# Side-chain changes in a minibinder against a Thermomonas GIY-YIG nuclease

The surface that the binder covered on this GIY-YIG nuclease family protein from Thermomonas spanned helices, strands and loops, and mixed hydrophobic side chains with several arginines and a lysine.

Target sequence: MTDGWHLYLLRCRDGSLYAGIATDVERRFRQHAAGTGAKYTRSHPPECVLGSRAYPDRGSALRAECALKRQPKARKLGWLLDGADAAQAGASQPS

Starting binder, 88 residues: QLEDIFVKIMLQLMKKQGINVSEDQVRNFMRNFMKGLSIEDQKLISLDLLQDLVNDFKEQNGIIASKGYSDEELDKLEKELKKAIAAQ

Every structure and effect described here was computed, and none was confirmed by experiment. Each mutant was made from the best design so far, the incumbent, and compared with it. All changes were in the binder.

## Leucine 37 to glycine, isoleucine 45 to methionine

Both loop residues rested on target Leu62, and Leu37 also on target Arg58. The pair of changes was predicted to impair binding greatly and was dropped. Gly37 only grazed Arg58 and Met45 found no lasting contact, so lost hydrophobic cover over Leu62 was a likely cause.

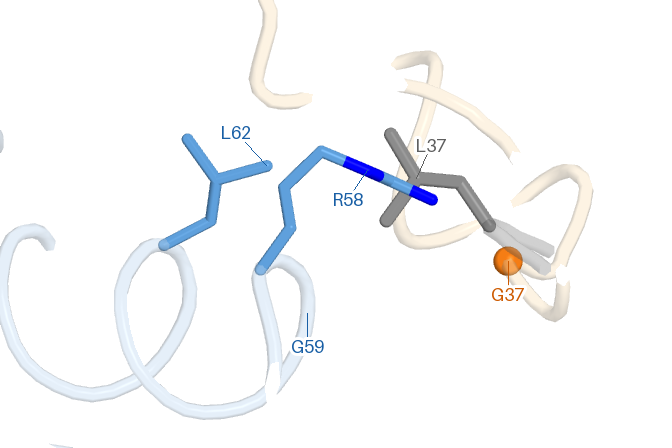
Leucine 37 to glycine near target Arg58, Gly59 and Leu62, with the old side chain gray, the new orange and target residues blue. Only one of the repeated predictions is pictured each time, with dashes for its possible hydrogen bonds; only those that persist from model to model count as bonds in the text.

## Aspartate 52 to glycine

Asp52, in the fourth helix, lay against target Arg28 and formed a salt bridge with it. Glycine was predicted to improve binding greatly, and this mutant became the incumbent.

Gly52 hardly reached Arg28, but the binder's Asp48 gained a backbone hydrogen bond to that arginine, Leu53 met target Trp5, and Asn55 hydrogen-bonded to target Gln31. Binder Glu59 lost its bonds to target Arg27 and Gln31. Removing the side chain probably let the helix settle more closely, outweighing the lost bonds.

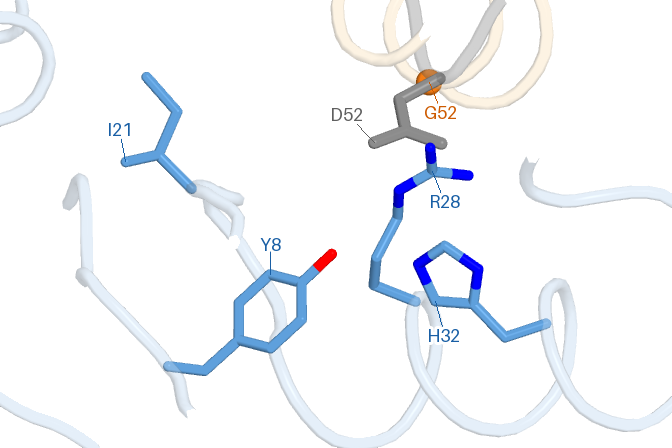
Aspartate 52 to glycine near target Tyr8, Ile21, Arg28 and His32.

## Leucine 49 to tyrosine, aspartate 56 to glutamate

In the same helix, Leu49 sat on target Trp5 and Ile21, while Asp56 paired with target Arg27. A large predicted impairment of binding ruled the mutant out. Glu56 kept the salt bridge and Tyr49 additionally reached target Leu62, but the new contacts of binder Asp48 and Leu53 vanished. The bulkier ring may have displaced the helix.

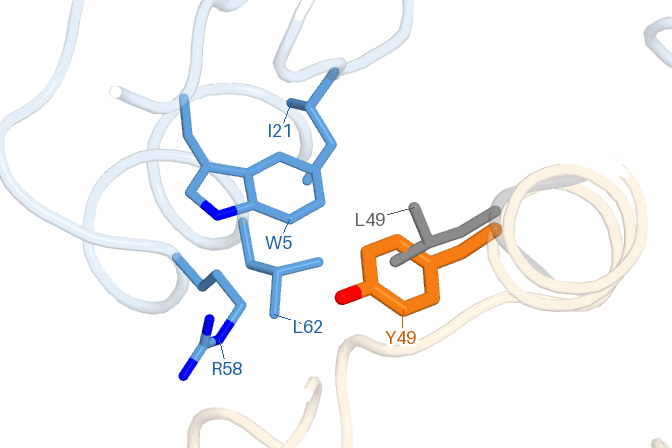
Leucine 49 to tyrosine near target Trp5, Ile21, Arg58 and Leu62.

## Phenylalanine 33 to valine, aspartate 48 to serine

Phe33, in the second helix, packed against target Trp5 and Arg58. Asp48 hydrogen-bonded to target Tyr18 and Arg28 and touched target Ala38. Together the changes were predicted to impair binding severely. Ser48 kept both hydrogen-bond partners but left Ala38, and Val33 retained only a backbone bond to Arg58. The missing aromatic packing was a plausible cause.

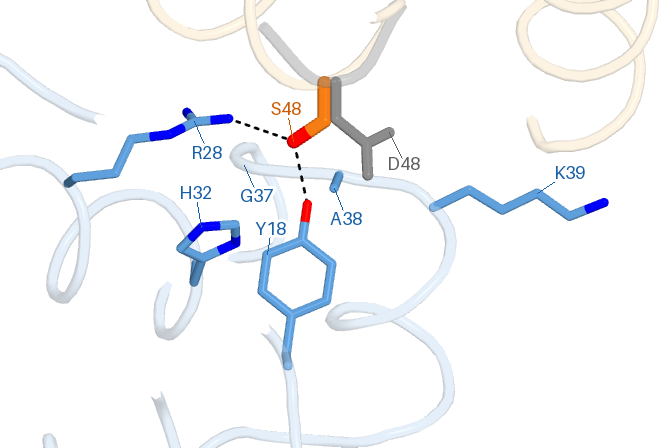
Aspartate 48 to serine near target Tyr18, Arg28, His32 and Ala38.

## Phenylalanine 33 to glutamine

Here the ring lying on target Trp5 and Arg58 was replaced alone. Predicted binding was greatly impaired. Gln33 scarcely met either residue, and the binder also lost the bond from Asn32 to Arg58 and the contact of Leu53 with Trp5. A flexible amide apparently could not replace a broad, flat face.

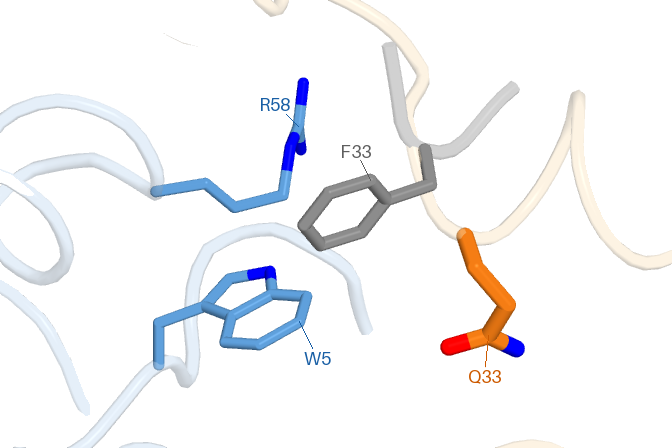
Phenylalanine 33 to glutamine near target Trp5 and Arg58.

## Methionine 34 to tryptophan, lysine 67 to glutamine

Met34, in the second helix, brushed target Arg58, and Lys67, in a loop, brushed target Thr36. This mutant was predicted to impair binding and was set aside. Neither new residue held a contact, and binder Leu53 left target Trp5, perhaps reflecting an indirect shift in fit.

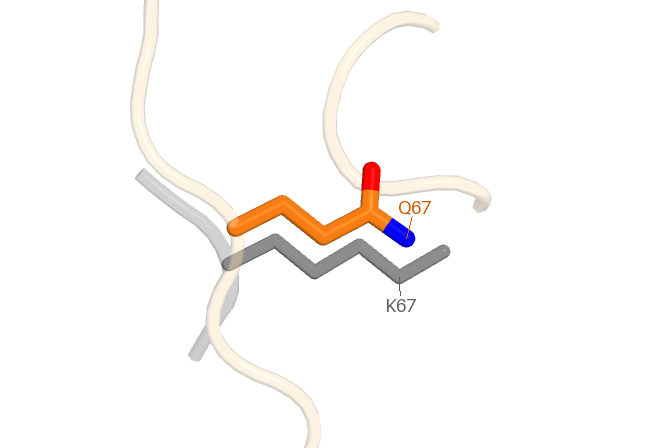
Lysine 67 to glutamine, with no target residue close enough to be drawn.

## Glutamine 51 to isoleucine, glycine 68 to methionine

Gln51, in the fourth helix, skimmed target Arg28 and the stretch from Thr36 to Lys39, while Gly68, in a loop, skimmed Thr36. The combination was predicted to improve binding and became the incumbent. Ile51 settled on target Gly37, Met68 lay on Thr36, and binder Tyr69 gained a hydrogen bond to the Thr36 backbone. Nonpolar side chains probably covered this exposed target loop better, though neither change was tried alone.

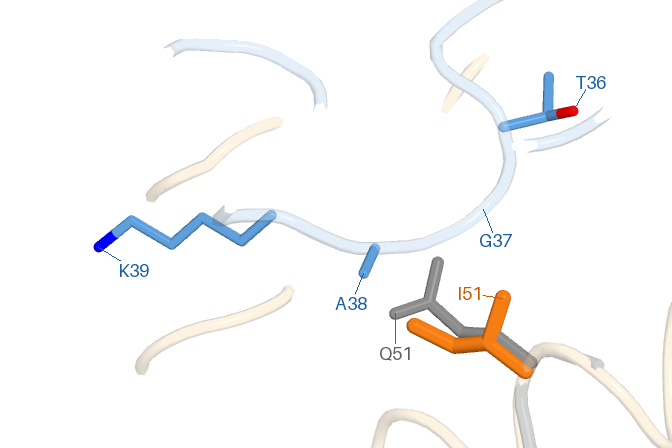
Glutamine 51 to isoleucine near target Thr36, Gly37, Ala38 and Lys39.

## Isoleucine 45 to tryptophan, leucine 49 to phenylalanine

Ile45 touched target Leu62, and Leu49 touched target Trp5 and Ile21. The two aromatic replacements were predicted to impair binding sharply. Both kept their partners, but binder Leu53 lost Trp5, suggesting that the patch had little room for extra bulk.

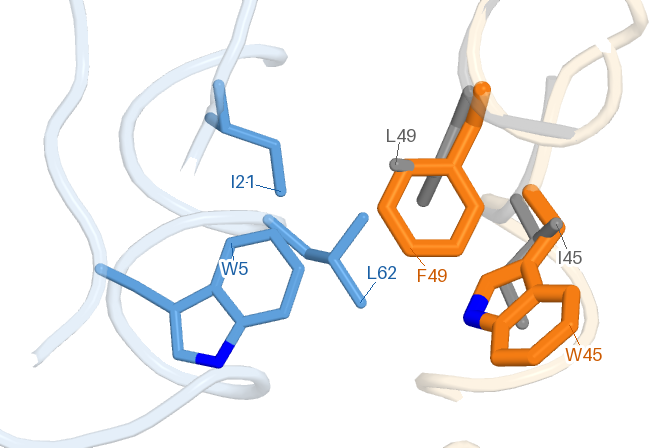
Isoleucine 45 to tryptophan and leucine 49 to phenylalanine near target Trp5, Ile21 and Leu62.

## Aspartate 41 to tryptophan, aspartate 48 to leucine

Asp41, in the third helix, formed a salt bridge with target Arg63, and Asp48 bonded to target Tyr18 and Arg28. Replacing both was predicted to impair binding greatly. The mutant could not be placed reliably on the target, so its contacts were unknown. Trading two acids for hydrophobic groups may have suited this basic surface poorly.

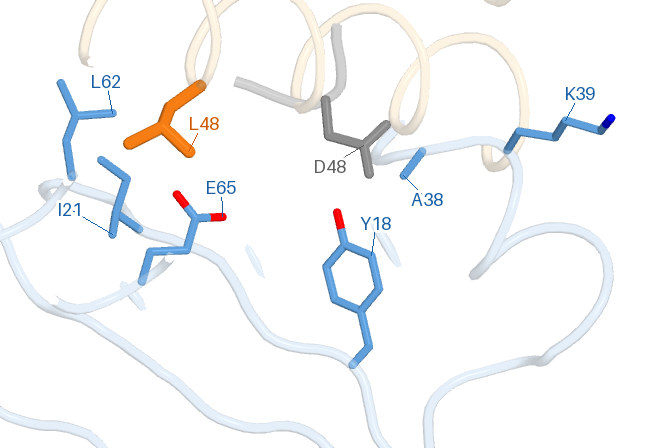
Aspartate 48 to leucine, laid onto the earlier design's pose, near target Tyr18, Ile21, Ala38 and Lys39.

## Glycine 52 to aspartate, asparagine 55 to aspartate

Gly52 lay just within reach of target Arg28, while Asn55 bonded to target Gln31 and the backbone of target Thr36. The result was a large predicted impairment of binding. Asp52 regained its salt bridge, but Asp55 and binder Tyr69 both lacked their former bonds to Thr36. Renewed crowding at position 52 fitted the earlier result there, and the loss of asparagine's hydrogen-bond donor may have contributed.

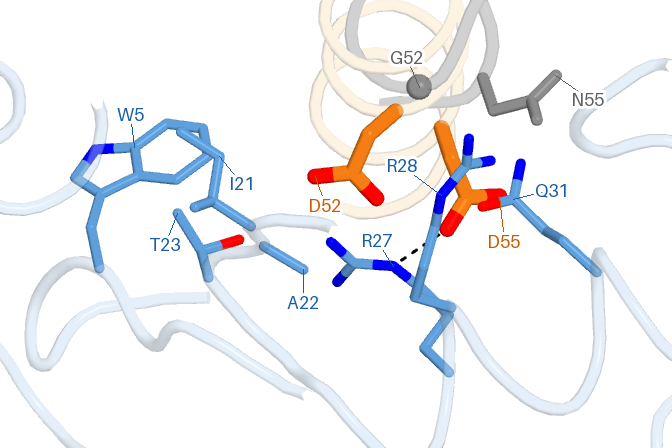
Glycine 52 to aspartate and asparagine 55 to aspartate near target Arg27, Arg28 and Gln31.

## Aspartate 41 to glutamate

Asp41 lay against target Arg63 in a salt bridge. Lengthening it left predicted binding essentially unchanged, and the incumbent stayed. Glu41 kept the bridge and also touched target Gly59, so either acid seemed to serve.

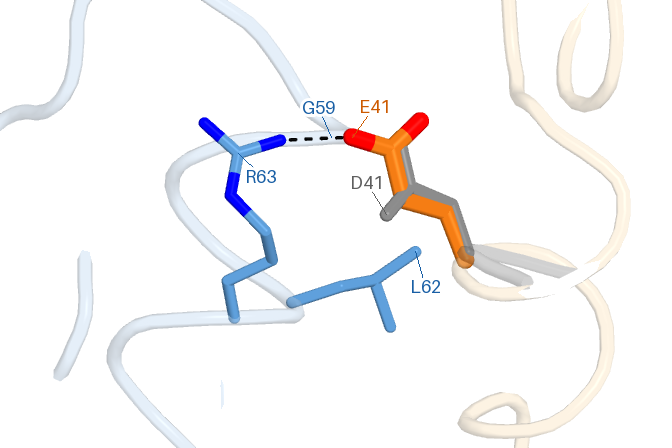
Aspartate 41 to glutamate near target Gly59, Leu62 and Arg63.

## Leucine 49 to alanine, isoleucine 51 to tyrosine

Leu49 covered target Trp5 and Ile21, and Ile51 covered target Gly37. Binding was predicted to be greatly impaired. Tyr51 lay on Gly37 and target Thr36, bonding to the Thr36 backbone as binder Tyr69 let go. Ala49 held no contact and probably left the hydrophobic patch unfilled.

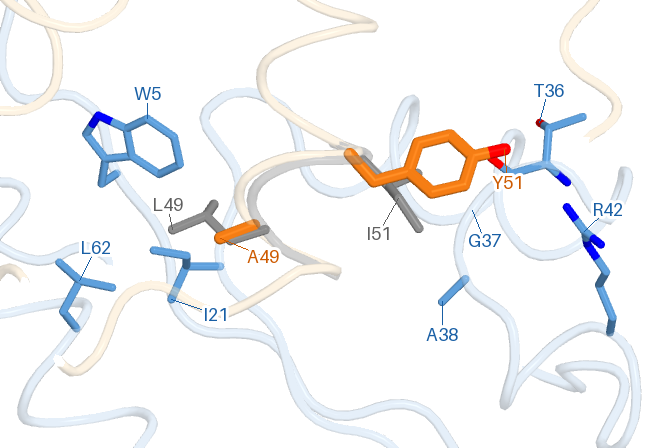
Leucine 49 to alanine and isoleucine 51 to tyrosine near target Trp5, Ile21, Thr36 and Gly37.

## Isoleucine 64 to glutamate, tyrosine 69 to valine

In the loop before the fifth helix, Ile64 had no regular partner, while Tyr69 bonded to the backbone of target Thr36 and, through its own backbone, to target Arg42. These changes were predicted to improve binding and were carried forward. Glu64 had no regular partner either, Val69 kept only the Arg42 bond, and binder Glu59 slipped off target Arg27. The contacts did not explain the gain.

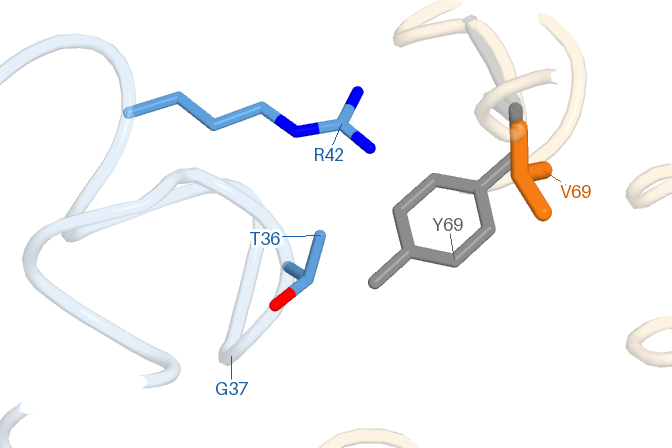
Tyrosine 69 to valine near target Thr36, Gly37 and Arg42.

## Lysine 83 to alanine

Lys83, in the fifth helix, made no sustained contact with the target. Alanine had no appreciable effect on predicted binding and was not kept. It too stayed clear of the target.

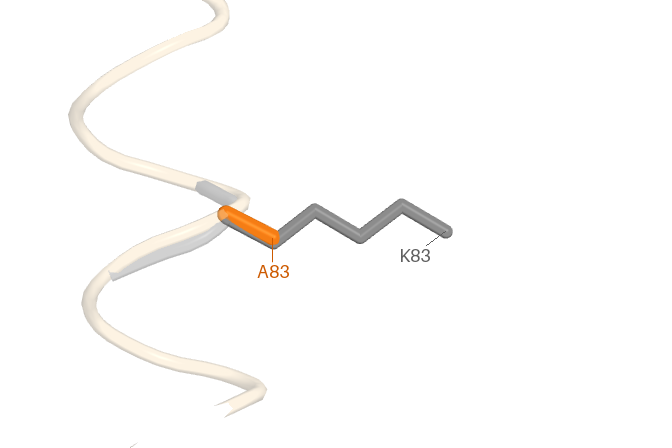
Lysine 83 to alanine, with no target residue close enough to be drawn.

## Aspartate 48 to proline

Asp48 bonded to target Tyr18, touched target Ala38 and held target Arg28 through its backbone. With proline, predicted binding remained about level, and the incumbent stood. Pro48 lost only the Tyr18 bond, while binder Glu59 gained a salt bridge to target Arg27. The acid was thus apparently dispensable, perhaps because proline fits well near the start of a helix.

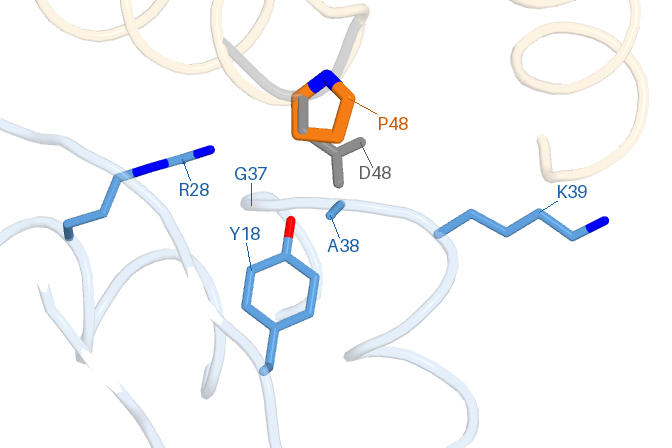
Aspartate 48 to proline near target Tyr18, Arg28 and Ala38.

## Leucine 49 to glutamine, valine 69 to tyrosine

Leu49 rested on target Trp5 and Ile21, and the Val69 backbone held target Arg42. This pairing was predicted to impair binding heavily. Tyr69 kept its backbone bond. Gln49 stayed on Ile21 and bonded to target Glu65, but both it and binder Leu53 left Trp5. A polar group probably suited that patch badly, although the returning tyrosine may have shared the blame.

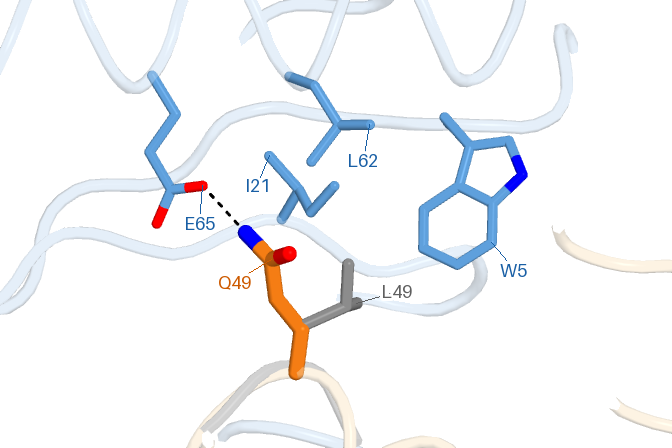
Leucine 49 to glutamine near target Trp5, Ile21, Leu62 and Glu65.

## Phenylalanine 33 to glutamine, aspartate 48 to glutamate

Phe33 lay on target Trp5 and Arg58, and Asp48 met target Tyr18, Arg28 and Ala38. The mutant was predicted to impair binding greatly, and no dependable bound arrangement emerged. Gln33 had already been damaging alone, so little could be inferred about Glu48.

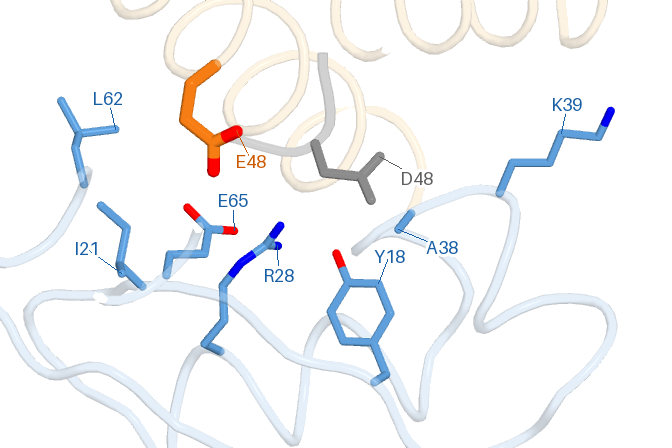
Aspartate 48 to glutamate, laid onto the earlier design's pose, near target Tyr18, Arg28, Ala38 and Lys39.

## Leucine 74 to phenylalanine

Leu74, in the fifth helix, leaned on target Lys39. Phenylalanine was predicted to impair binding. It still touched Lys39, but binder Met68 moved from target Gly35 to Ala38 and Lys39, while binder Ile51 and Asp75 lost their packing on target Gly37 and Lys39, respectively. The larger ring seemed to disturb its neighbors.

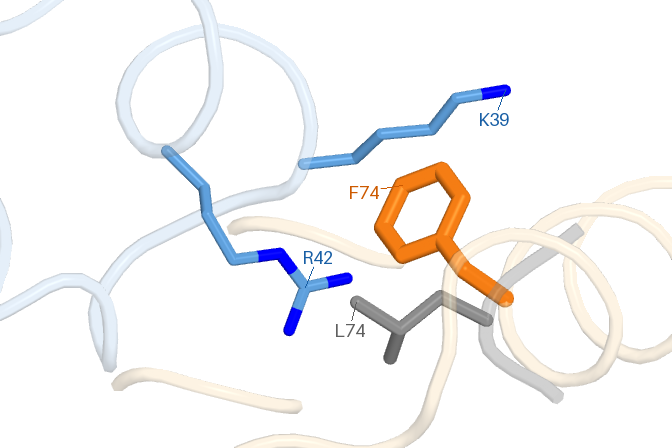
Leucine 74 to phenylalanine near target Lys39 and Arg42.

## Asparagine 28 to threonine, aspartate 71 to methionine

The binder's Asn28, in the second helix, had no steady partner. Asp71, in the fifth, touched target Lys39 and paired with target Arg42. Predicted binding hardly moved, and neither change was kept. Thr28 remained free, and Met71 lay along both basic side chains. This packing, with new salt bridges from binder Glu78 to Lys39 and Glu59 to target Arg27, may have offset the lost one.

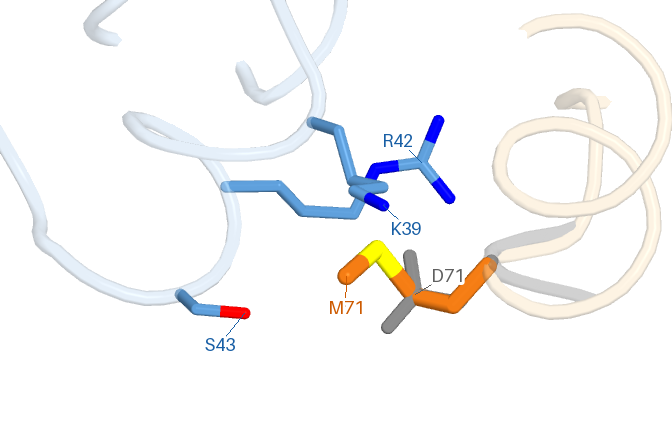
Aspartate 71 to methionine near target Lys39, Arg42 and Ser43.

## The final design

The best design combined aspartate 52 to glycine, glutamine 51 to isoleucine, glycine 68 to methionine, isoleucine 64 to glutamate and tyrosine 69 to valine. It was predicted to bind far better than the starting binder, with a confidently modelled interface.

Final sequence: QLEDIFVKIMLQLMKKQGINVSEDQVRNFMRNFMKGLSIEDQKLISLDLLIGLVNDFKEQNGIEASKMVSDEELDKLEKELKKAIAAQ

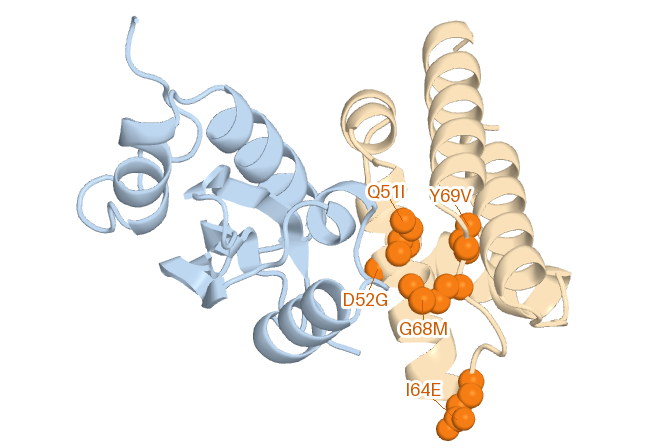
The final complex, with the target pale blue, the binder pale orange and side chains that differ from the start as orange spheres.

## What the target wanted from a binder

The predictions favored close hydrophobic cover of target Trp5, Ile21, Leu62 and the stem of Arg58. The binder supplied it with an aromatic ring at position 33 and aliphatic side chains at 37, 44, 45, 49 and 53. Larger, smaller and polar replacements for Leu49 all fared badly, though always alongside another change.

Opposite target Arg28, the predictions favored glycine at binder position 52 over a salt-bridging aspartate. Along the target loop from Gly35 to Ala38, they favored nonpolar Ile51 and Met68 as a pair, with Asn55 supplying hydrogen bonds. Binder Glu64 and Val69 also helped as a pair, for unclear reasons.

Acids at binder positions 41, 56, 71 and 75 met target Arg63, Arg27, Arg42 and Lys39, respectively, although 41 accepted either acid and 71 tolerated methionine. Position 48 tolerated proline. The predictions argued against removing the ring at 33, stripping cover from target Leu62, crowding position 52, and adding aromatic bulk at 74 or at 45 and 49 together.